Substitutions in a nanobody against an acyl carrier protein

The target was an acyl carrier protein from Actinomycetota, a member of the family that carries growing acyl chains between enzymes. The site covered its N-terminal loop and a helical surface where hydrophobic side chains lay among polar and acidic ones.

Target sequence: MSAAPMTPDQVLAVVQSAVATVLELDPDSVGRETRFRADLQADSLALVEIVEIVEETLAPLARSGFHIDDEDLDALTTVGEAVDYAVSRL

Starting nanobody: EVQLQASGGGFVQPGGSLRLSCAASGATSDVILKGWFRQAPGKEREFVSAIIWGAGVTHYYADSVKGRFTISRDNSKNTVYLQMNSLRAEDTATYYCAWVVPSGRGGASAYWGQGTQVTVSS

Co-folded model of the target and the binder:
Amino acid sequence: MSAAPMTPDQVLAVVQSAVATVLELDPDSVGRETRFRADLQADSLALVEIVEIVEETLAPLARSGFHIDDEDLDALTTVGEAVDYAVSRL
Amino acid sequence: EVQLQASGGGFVQPGGSLRLSCAASGATSDVILKGWFRQAPGKEREFVSAIIWGAGVTHYYADSVKGRFTISRDNSKNTVYLQMNSLRAEDTATYYCAWVVPSGRGGASAYWGQGTQVTVSS
Repeated sequence: MSAAPMTPDQVLAVVQSAVATVLELDPDSVGRETRFRADLQADSLALVEIVEIVEETLAPLARSGFHIDDEDLDALTTVGEAVDYAVSRL
Repeated sequence: EVQLQASGGGFVQPGGSLRLSCAASGATSDVILKGWFRQAPGKEREFVSAIIWGAGVTHYYADSVKGRFTISRDNSKNTVYLQMNSLRAEDTATYYCAWVVPSGRGGASAYWGQGTQVTVSS
């Protein structure tokens, strides 16, 4: 028994909420093209904190759980890349 | 700390309707997700529906309930609803609500309510 596939817009909402929470930003200011480091000036601790929120939020929605591999984080430059990664793992 | 109370369950015939409520108490200003889950005897808990907060608000439904169930909210009462129409025997379960709330700066916590029983039988 599985949930319906999440759309990219639904996953984007989770990422926006996580980013807004950790960086104390308006979620409206975070789009797919936004770069975590260059635009949001997120340091490594902030990125870990964002990932933890995304994992905890998506885990109960995923059929078999959800985890973001640490090795994949370094390749995710933009919010949109993170969204597409998460969608592919759900 | 958030405390959740799910209510509105009951007995209903196939094709009937029920509306579940999940009321929250405790201090919370930032919620990422509010959702409904269900568990039938002998089965694993499964996702039903959620509201997700980002730049806008999105709604998410399990395929098995899409078109029959509608999730909604009343922010003034800190309450989330699940309107369940066209109920079927397979909807029989204990329904739980859950909120995902940021825990400090990093991570998030899921808070779960007590279940409310929904029984669909002739």

All structures were computed, and each change in binding reflects how a structure prediction model rated the interface, with nothing measured. Numbering runs sequentially along each chain and follows no antibody scheme.

The first candidate, G104S in CDR3, ranked worse than the start. Neither glycine nor serine kept a steady contact with the target. The binder's Tyr60 stopped packing on target Ala4, but no local contact explained the result.

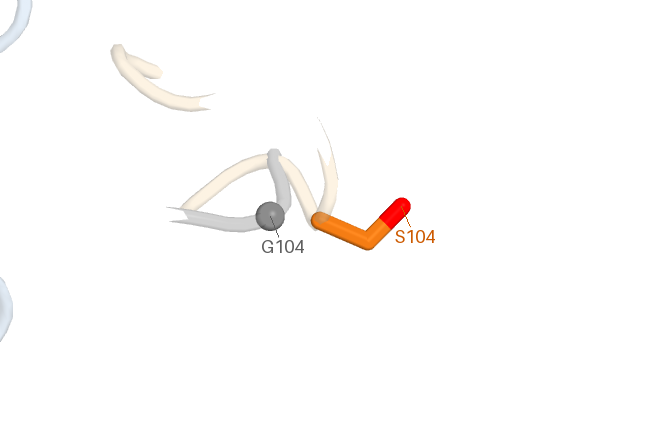
G104S is shown with the old side chain gray and the new one orange; target residues, blue in these close-ups, are too distant to appear here. Here and below, any dashes link polar atoms that lie close in one sampled model; some don't hold up in repeat predictions, and the text doesn't count them.

I52V/G107D came out far behind in the prediction. In CDR2, Ile52 had packed on target Ala13 and Val14, while Gly107 in CDR3 had grazed target Glu49, Glu52 and Ile53. The variant could not be placed reliably. Shortening a hydrophobic side chain or putting an acid near glutamates could each have been responsible.

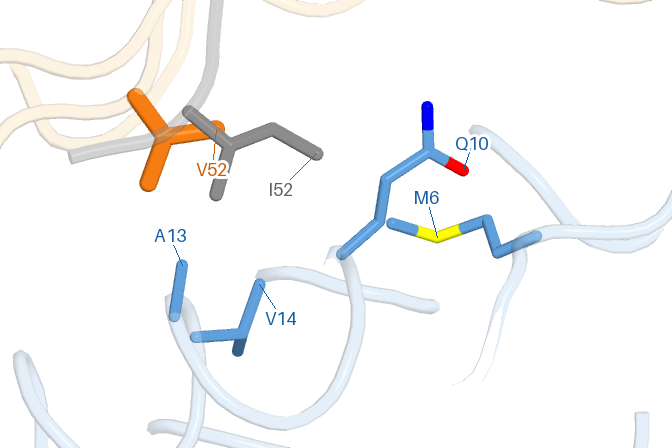
I52V is shown with target Met6, Gln10, Ala13 and Val14.

With I32L/G106N, the modelled interaction got much weaker. Ile32 in CDR1 had rested on target Ser17 and Thr57, whereas Gly106 in CDR3 had only skimmed the acidic patch. No dependable pose remained. Leucine branches differently from isoleucine and may have fitted poorly, though the asparagine could also have mattered.

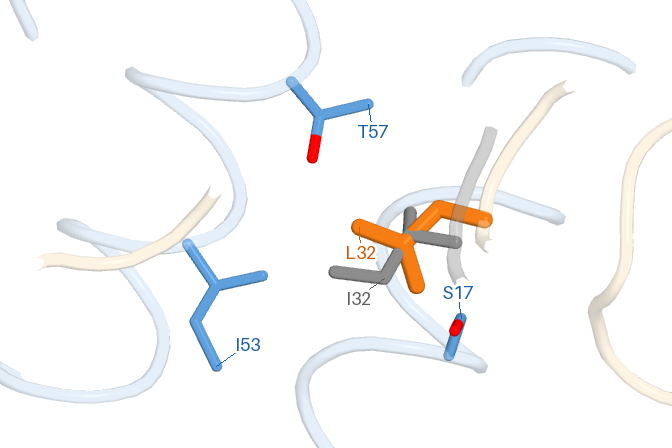
I32L is shown beside target Ser17, Ile53 and Thr57.

R105S ranked far worse. The CDR3 arginine had packed against target Glu49 and formed a salt bridge with it, while serine made no lasting contact. New packing of binder Ala108 on target Glu56 apparently could not replace a long, positive side chain.

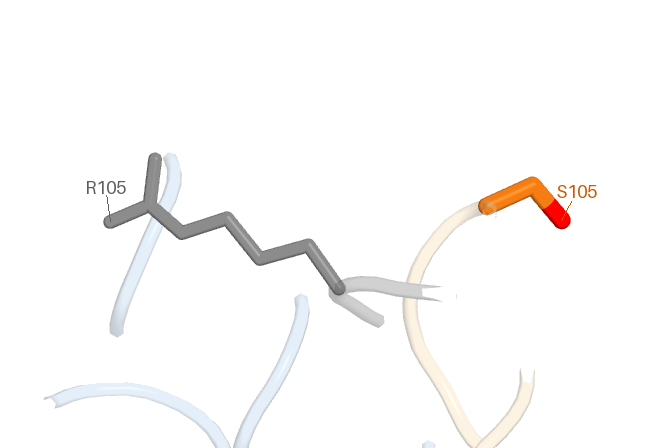
R105S is shown with the old binder laid onto the new pose and no target residue near enough to draw.

A55G/T58V, both in CDR2, came out ahead and became the working design. Position 55 kept its backbone hydrogen bond to target Gln16 but stopped packing on Asp28. Valine, which has a methyl in place of threonine's hydroxyl, turned a glancing contact with target Gln10 into packing. Elsewhere, binder Ala108 gained a backbone hydrogen bond to target Glu56, and binder Trp53 lost one to target Ser17. Neither substitution could be credited separately.

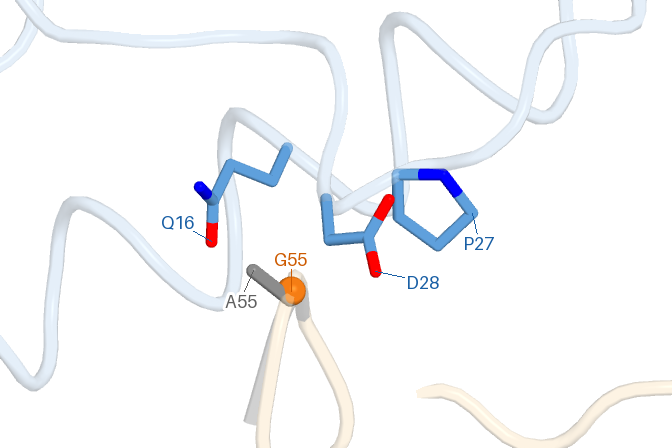
A55G is shown with target Gln16, Pro27 and Asp28.

Adding G106Q made the modelled interaction stronger, and it was carried forward. Like the glycine before it, the glutamine only brushed the target, now at Glu52 and Glu56. Its neighbor Arg105, however, gained packing on target Val22 and Glu49, suggesting an indirect benefit through the shape of CDR3.

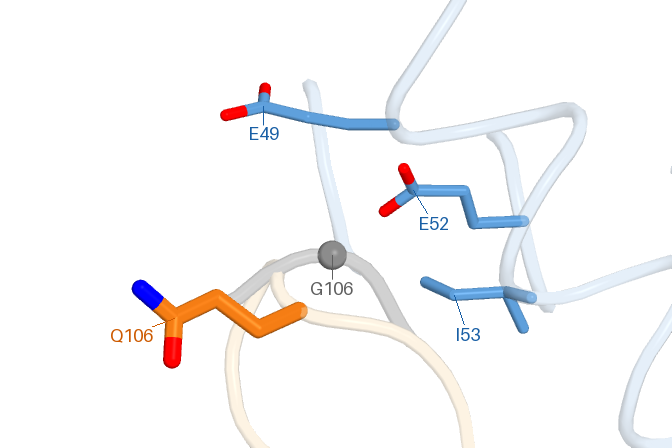
G106Q is shown near target Glu49, Glu52 and Ile53.

G104S, tried on this new working design, ranked worse. Glycine had lightly touched target Thr21 and Ile53, but serine held no steady contact. Binder Trp53 regained its bond to target Ser17, yet Arg105 lost its packing on target Val22 and Glu49 along with the salt bridge, which may explain the decline.

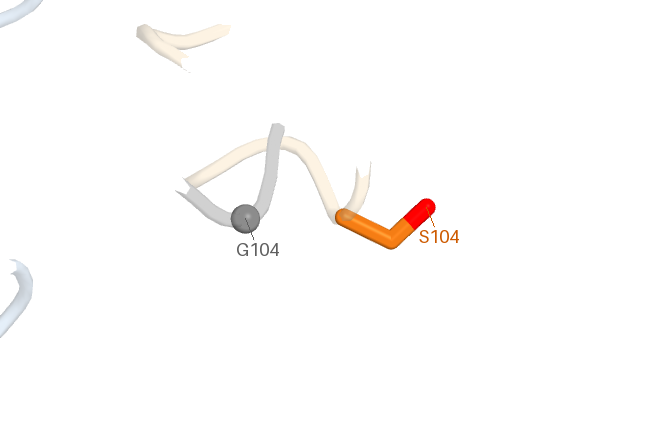
G104S is shown with no target residue within drawing range.

G104S/A110I ranked about the same as the working design and was not kept. Both CDR3 positions went from marginal contact to packing, Ser104 on target Val22 and Ile110 on target Pro60. The binder's Ile32 and Pro102 also gained packing, while Arg105 came off target Val22. Ile110 may have offset a cost of the serine, but the extra contacts brought no net gain.

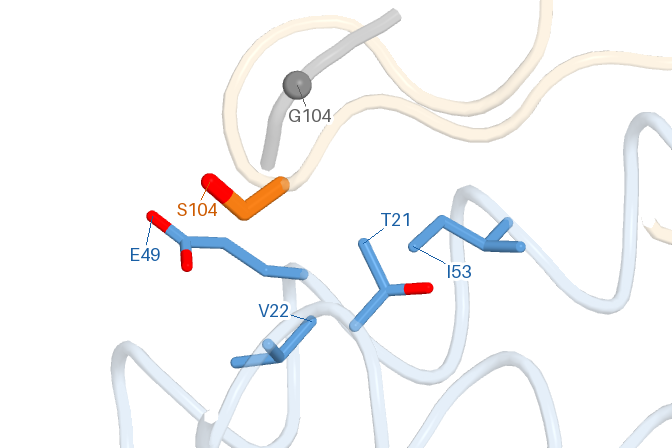
G104S is shown with target Thr21, Val22, Glu49 and Ile53.

W53M/G107K came out behind. In CDR2, Met53 made a backbone hydrogen bond to target Ser17, which tryptophan had only grazed, and position 107 stayed at the fringe of the interface. Binder Arg105 left target Val22 and Glu49 for a salt bridge with Glu24, possibly a less useful position for the loop.

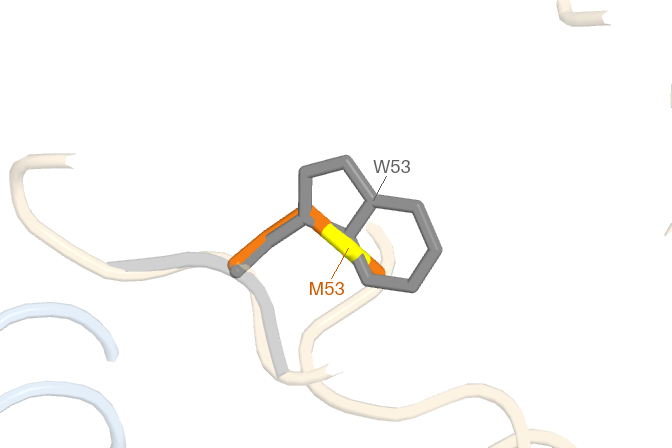
W53M is shown without target residues, none being close enough.

W53T alone left the ranking essentially unchanged, so the working design stayed as it was. Threonine made the backbone hydrogen bond to target Ser17, replacing tryptophan's faint contacts with Ala13 and Ser17. The large ring therefore seemed dispensable.

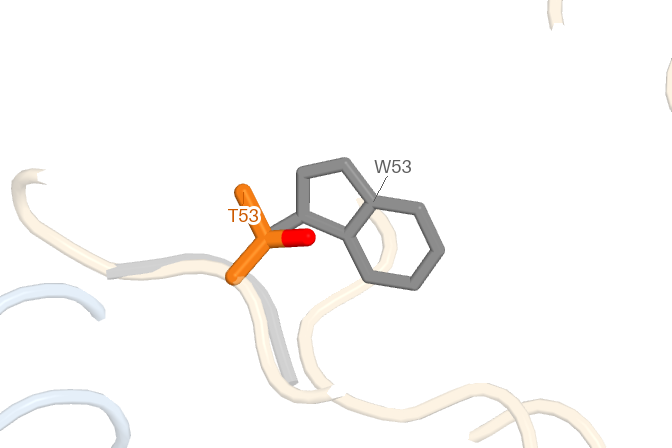
W53T is shown with no target residue near enough to include.

The modelled interaction got weaker with R105G/G107S. Glycine gave up arginine's packing on target Val22 and Glu49 and its salt bridge, while Ser107 merely brushed target Ile53. The binder's Gln106 and Ala108 picked up packing on target Glu49 and Ile53 respectively, but Ala108 lost its bond to target Glu56. Given R105S, removal of the arginine was the likelier cause.

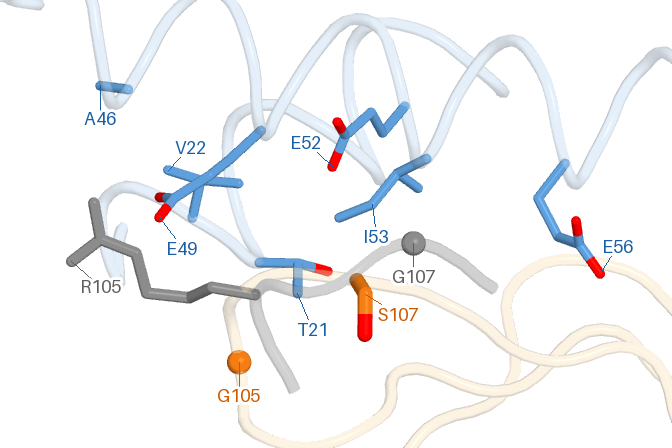
R105G/G107S is shown with target residues including Val22, Glu49, Ile53 and Glu56.

I32L/I52V fell far behind in the prediction. The two isoleucines had packed on target Ser17 and Thr57, and on Ala13 and Val14, and the variant had no trustworthy pose. Each substitution had already appeared in another pair with that result, suggesting that exact shape mattered as well as hydrophobicity, although neither was tested alone.

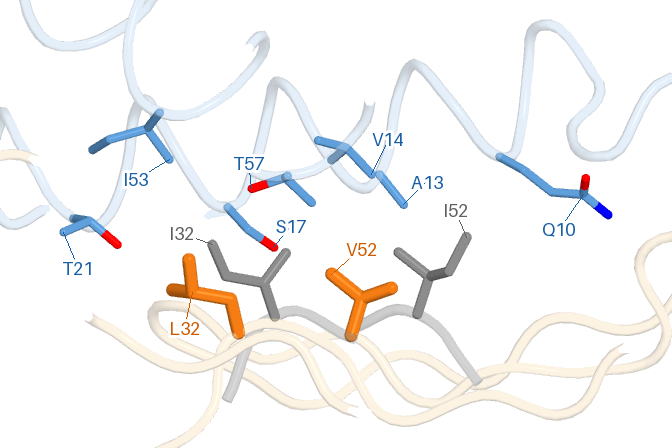
I32L/I52V is shown with target residues including Ala13, Val14, Ser17 and Thr57.

G54I/G107L ranked far worse. Gly54 in CDR2 had lain lightly against target Ala13, Gln16, Ser17 and Pro27, and Gly107 against target Glu52, Ile53 and Glu56. The new complex could not be modelled with confidence. Bulky side chains may have lacked room, or the loops may have needed glycine's backbone freedom.

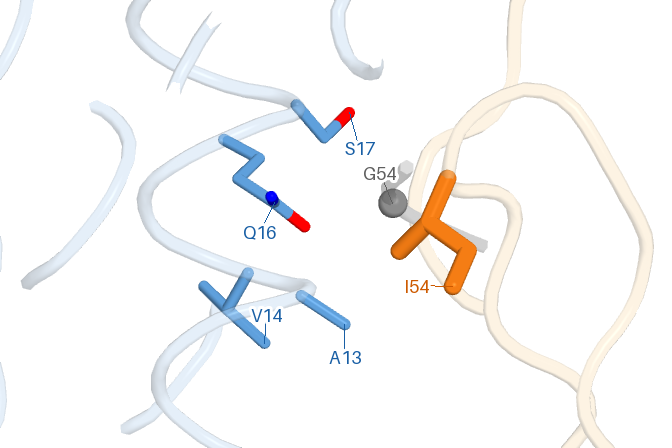
G54I is shown beside target Ala13, Val14, Gln16 and Ser17.

For L33S/I52F, the modelled interaction was much weaker. Leu33 in CDR1 had packed on target Thr57 and Leu61, and Ile52 on target Ala13 and Val14, but the variant's placement was uncertain. Serine plausibly removed hydrophobic contact, while phenylalanine may have crowded the target helix.

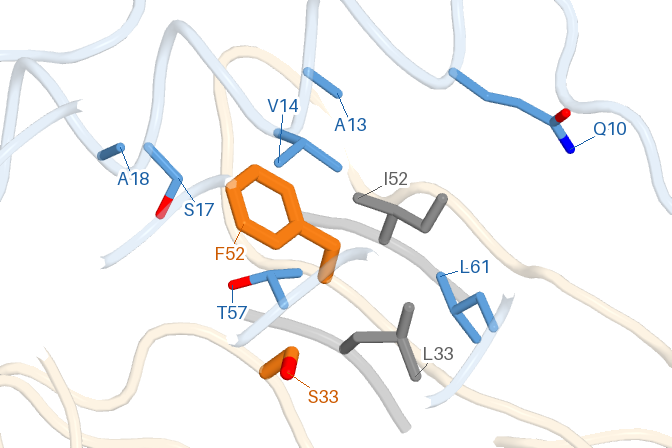
L33S/I52F is shown with target residues including Ala13, Val14, Thr57 and Leu61.

G54S/V100I came out far behind. Ser54 turned glycine's light contacts into packing on target Ala13 and Gln16 and a hydrogen bond to Gln16. In CDR3, Ile100 kept valine's contact with target Thr57 and added Pro60. Binder Gly55, however, lost its backbone bond to target Gln16. That exchange may have been costly, but the contacts, mostly gains, did not explain so large a drop.

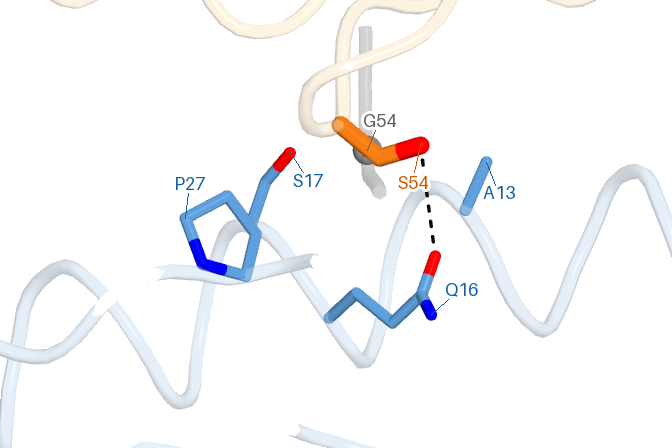
G54S is shown with target Ala13, Gln16, Ser17 and Pro27.

L33V/W53T ranked better and joined the working design. The shorter Val33 stayed on target Leu61 but left Thr57, and Thr53 made the backbone bond to target Ser17. Packing on target Val14 passed from binder Ile52 to Ile32, and framework Phe37 came off target Leu61. Since W53T alone had been neutral, the gain probably came from L33V or the combination, perhaps by letting the loops settle differently.

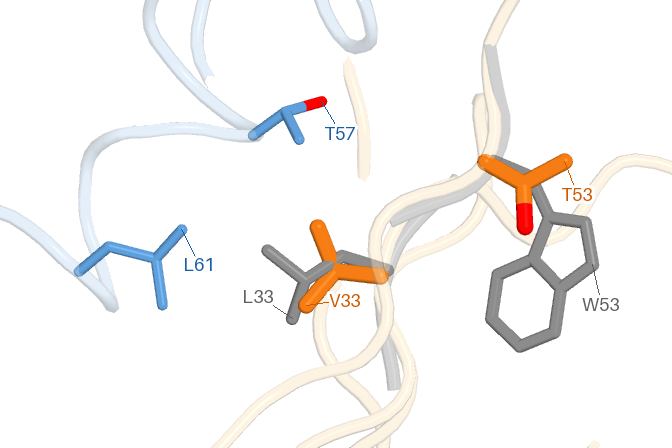
L33V/W53T is shown with target Thr57 and Leu61.

G55Y/G56A weakened the modelled interaction. In CDR2, Tyr55 kept the backbone bond to target Gln16 and added packing on Pro27 and Asp28, while position 56 still only grazed target Gln16. The contacts did not account for the loss, though the turn may have favored flexible glycines.

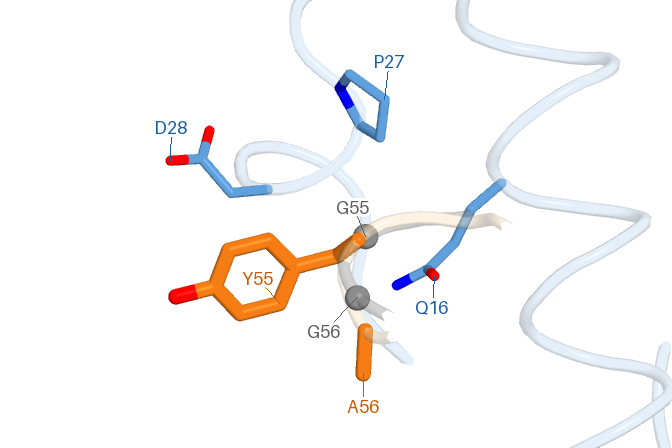
G55Y/G56A is shown near target Gln16, Pro27 and Asp28.

G55E/P102I ranked far worse. Glu55 kept the backbone bond, added another hydrogen bond to target Gln16 and packed on target Asp28. In CDR3, Ile102 extended proline's contact with target Thr21 to Ser17 and Ile53. Repulsion between the two acids or loss of proline's rigidity may have outweighed these additions.

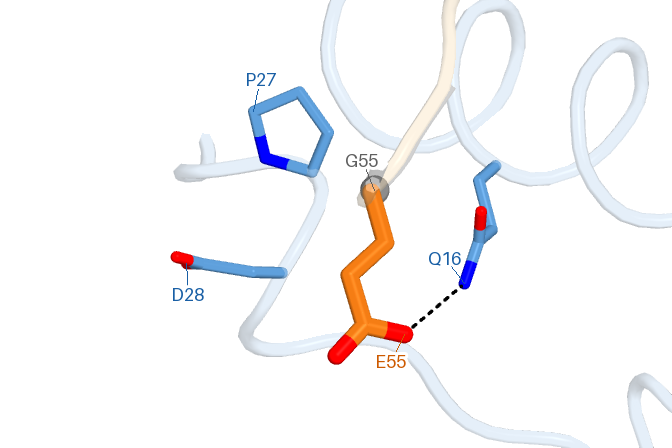
G55E is shown beside target Gln16, Pro27 and Asp28.

The best design overall carried L33V/W53T/A55G/T58V/G106Q. It ranked far better than the start, and its interface was predicted with confidence.

Final nanobody: EVQLQASGGGFVQPGGSLRLSCAASGATSDVIVKGWFRQAPGKEREFVSAIITGGGVVHYYADSVKGRFTISRDNSKNTVYLQMNSLRAEDTATYYCAWVVPSGRQGASAYWGQGTQVTVSS

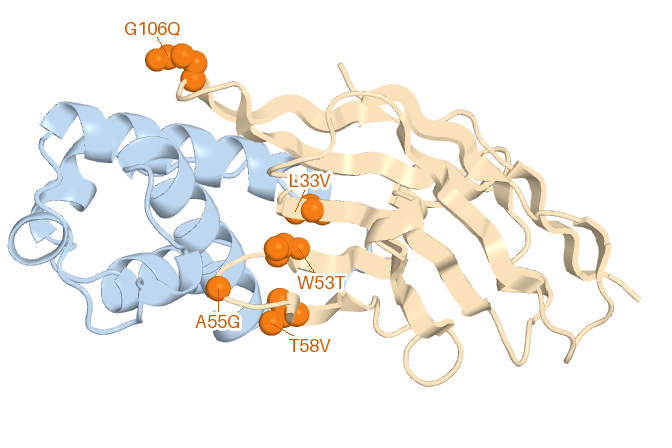
The whole final complex is shown with the target pale blue, the binder pale orange and the side chains that differ from the start as orange spheres.

Against this target, the predictions favored closely fitted hydrophobic side chains on the helices: binder Ile32 on target Val14, Ser17 and Thr57, Val33 on target Leu61, Ile52 on target Gln10 and Ala13, and Val100 and Pro102 on target Thr57 and Thr21. The framework aromatics Phe37, Phe47 and Tyr60, never varied, covered target Pro60, Leu61 and the N-terminal loop. CDR2 supplied backbone hydrogen bonds from positions 53, 55 and 59 to target Ser17, Gln16 and Gln10, and fared best with glycines at 54 to 56. In CDR3, the predictions favored a long, positive Arg105 reaching target Glu49, with glutamine beside it.

They disfavored removing that arginine or introducing serine alone at binder position 104. Pairs that altered Ile32 or Ile52, or replaced the glycines at 54 to 56 or 107, also fell behind, though the individual causes remained uncertain. Additional contacts alone were a poor guide to stronger predicted binding.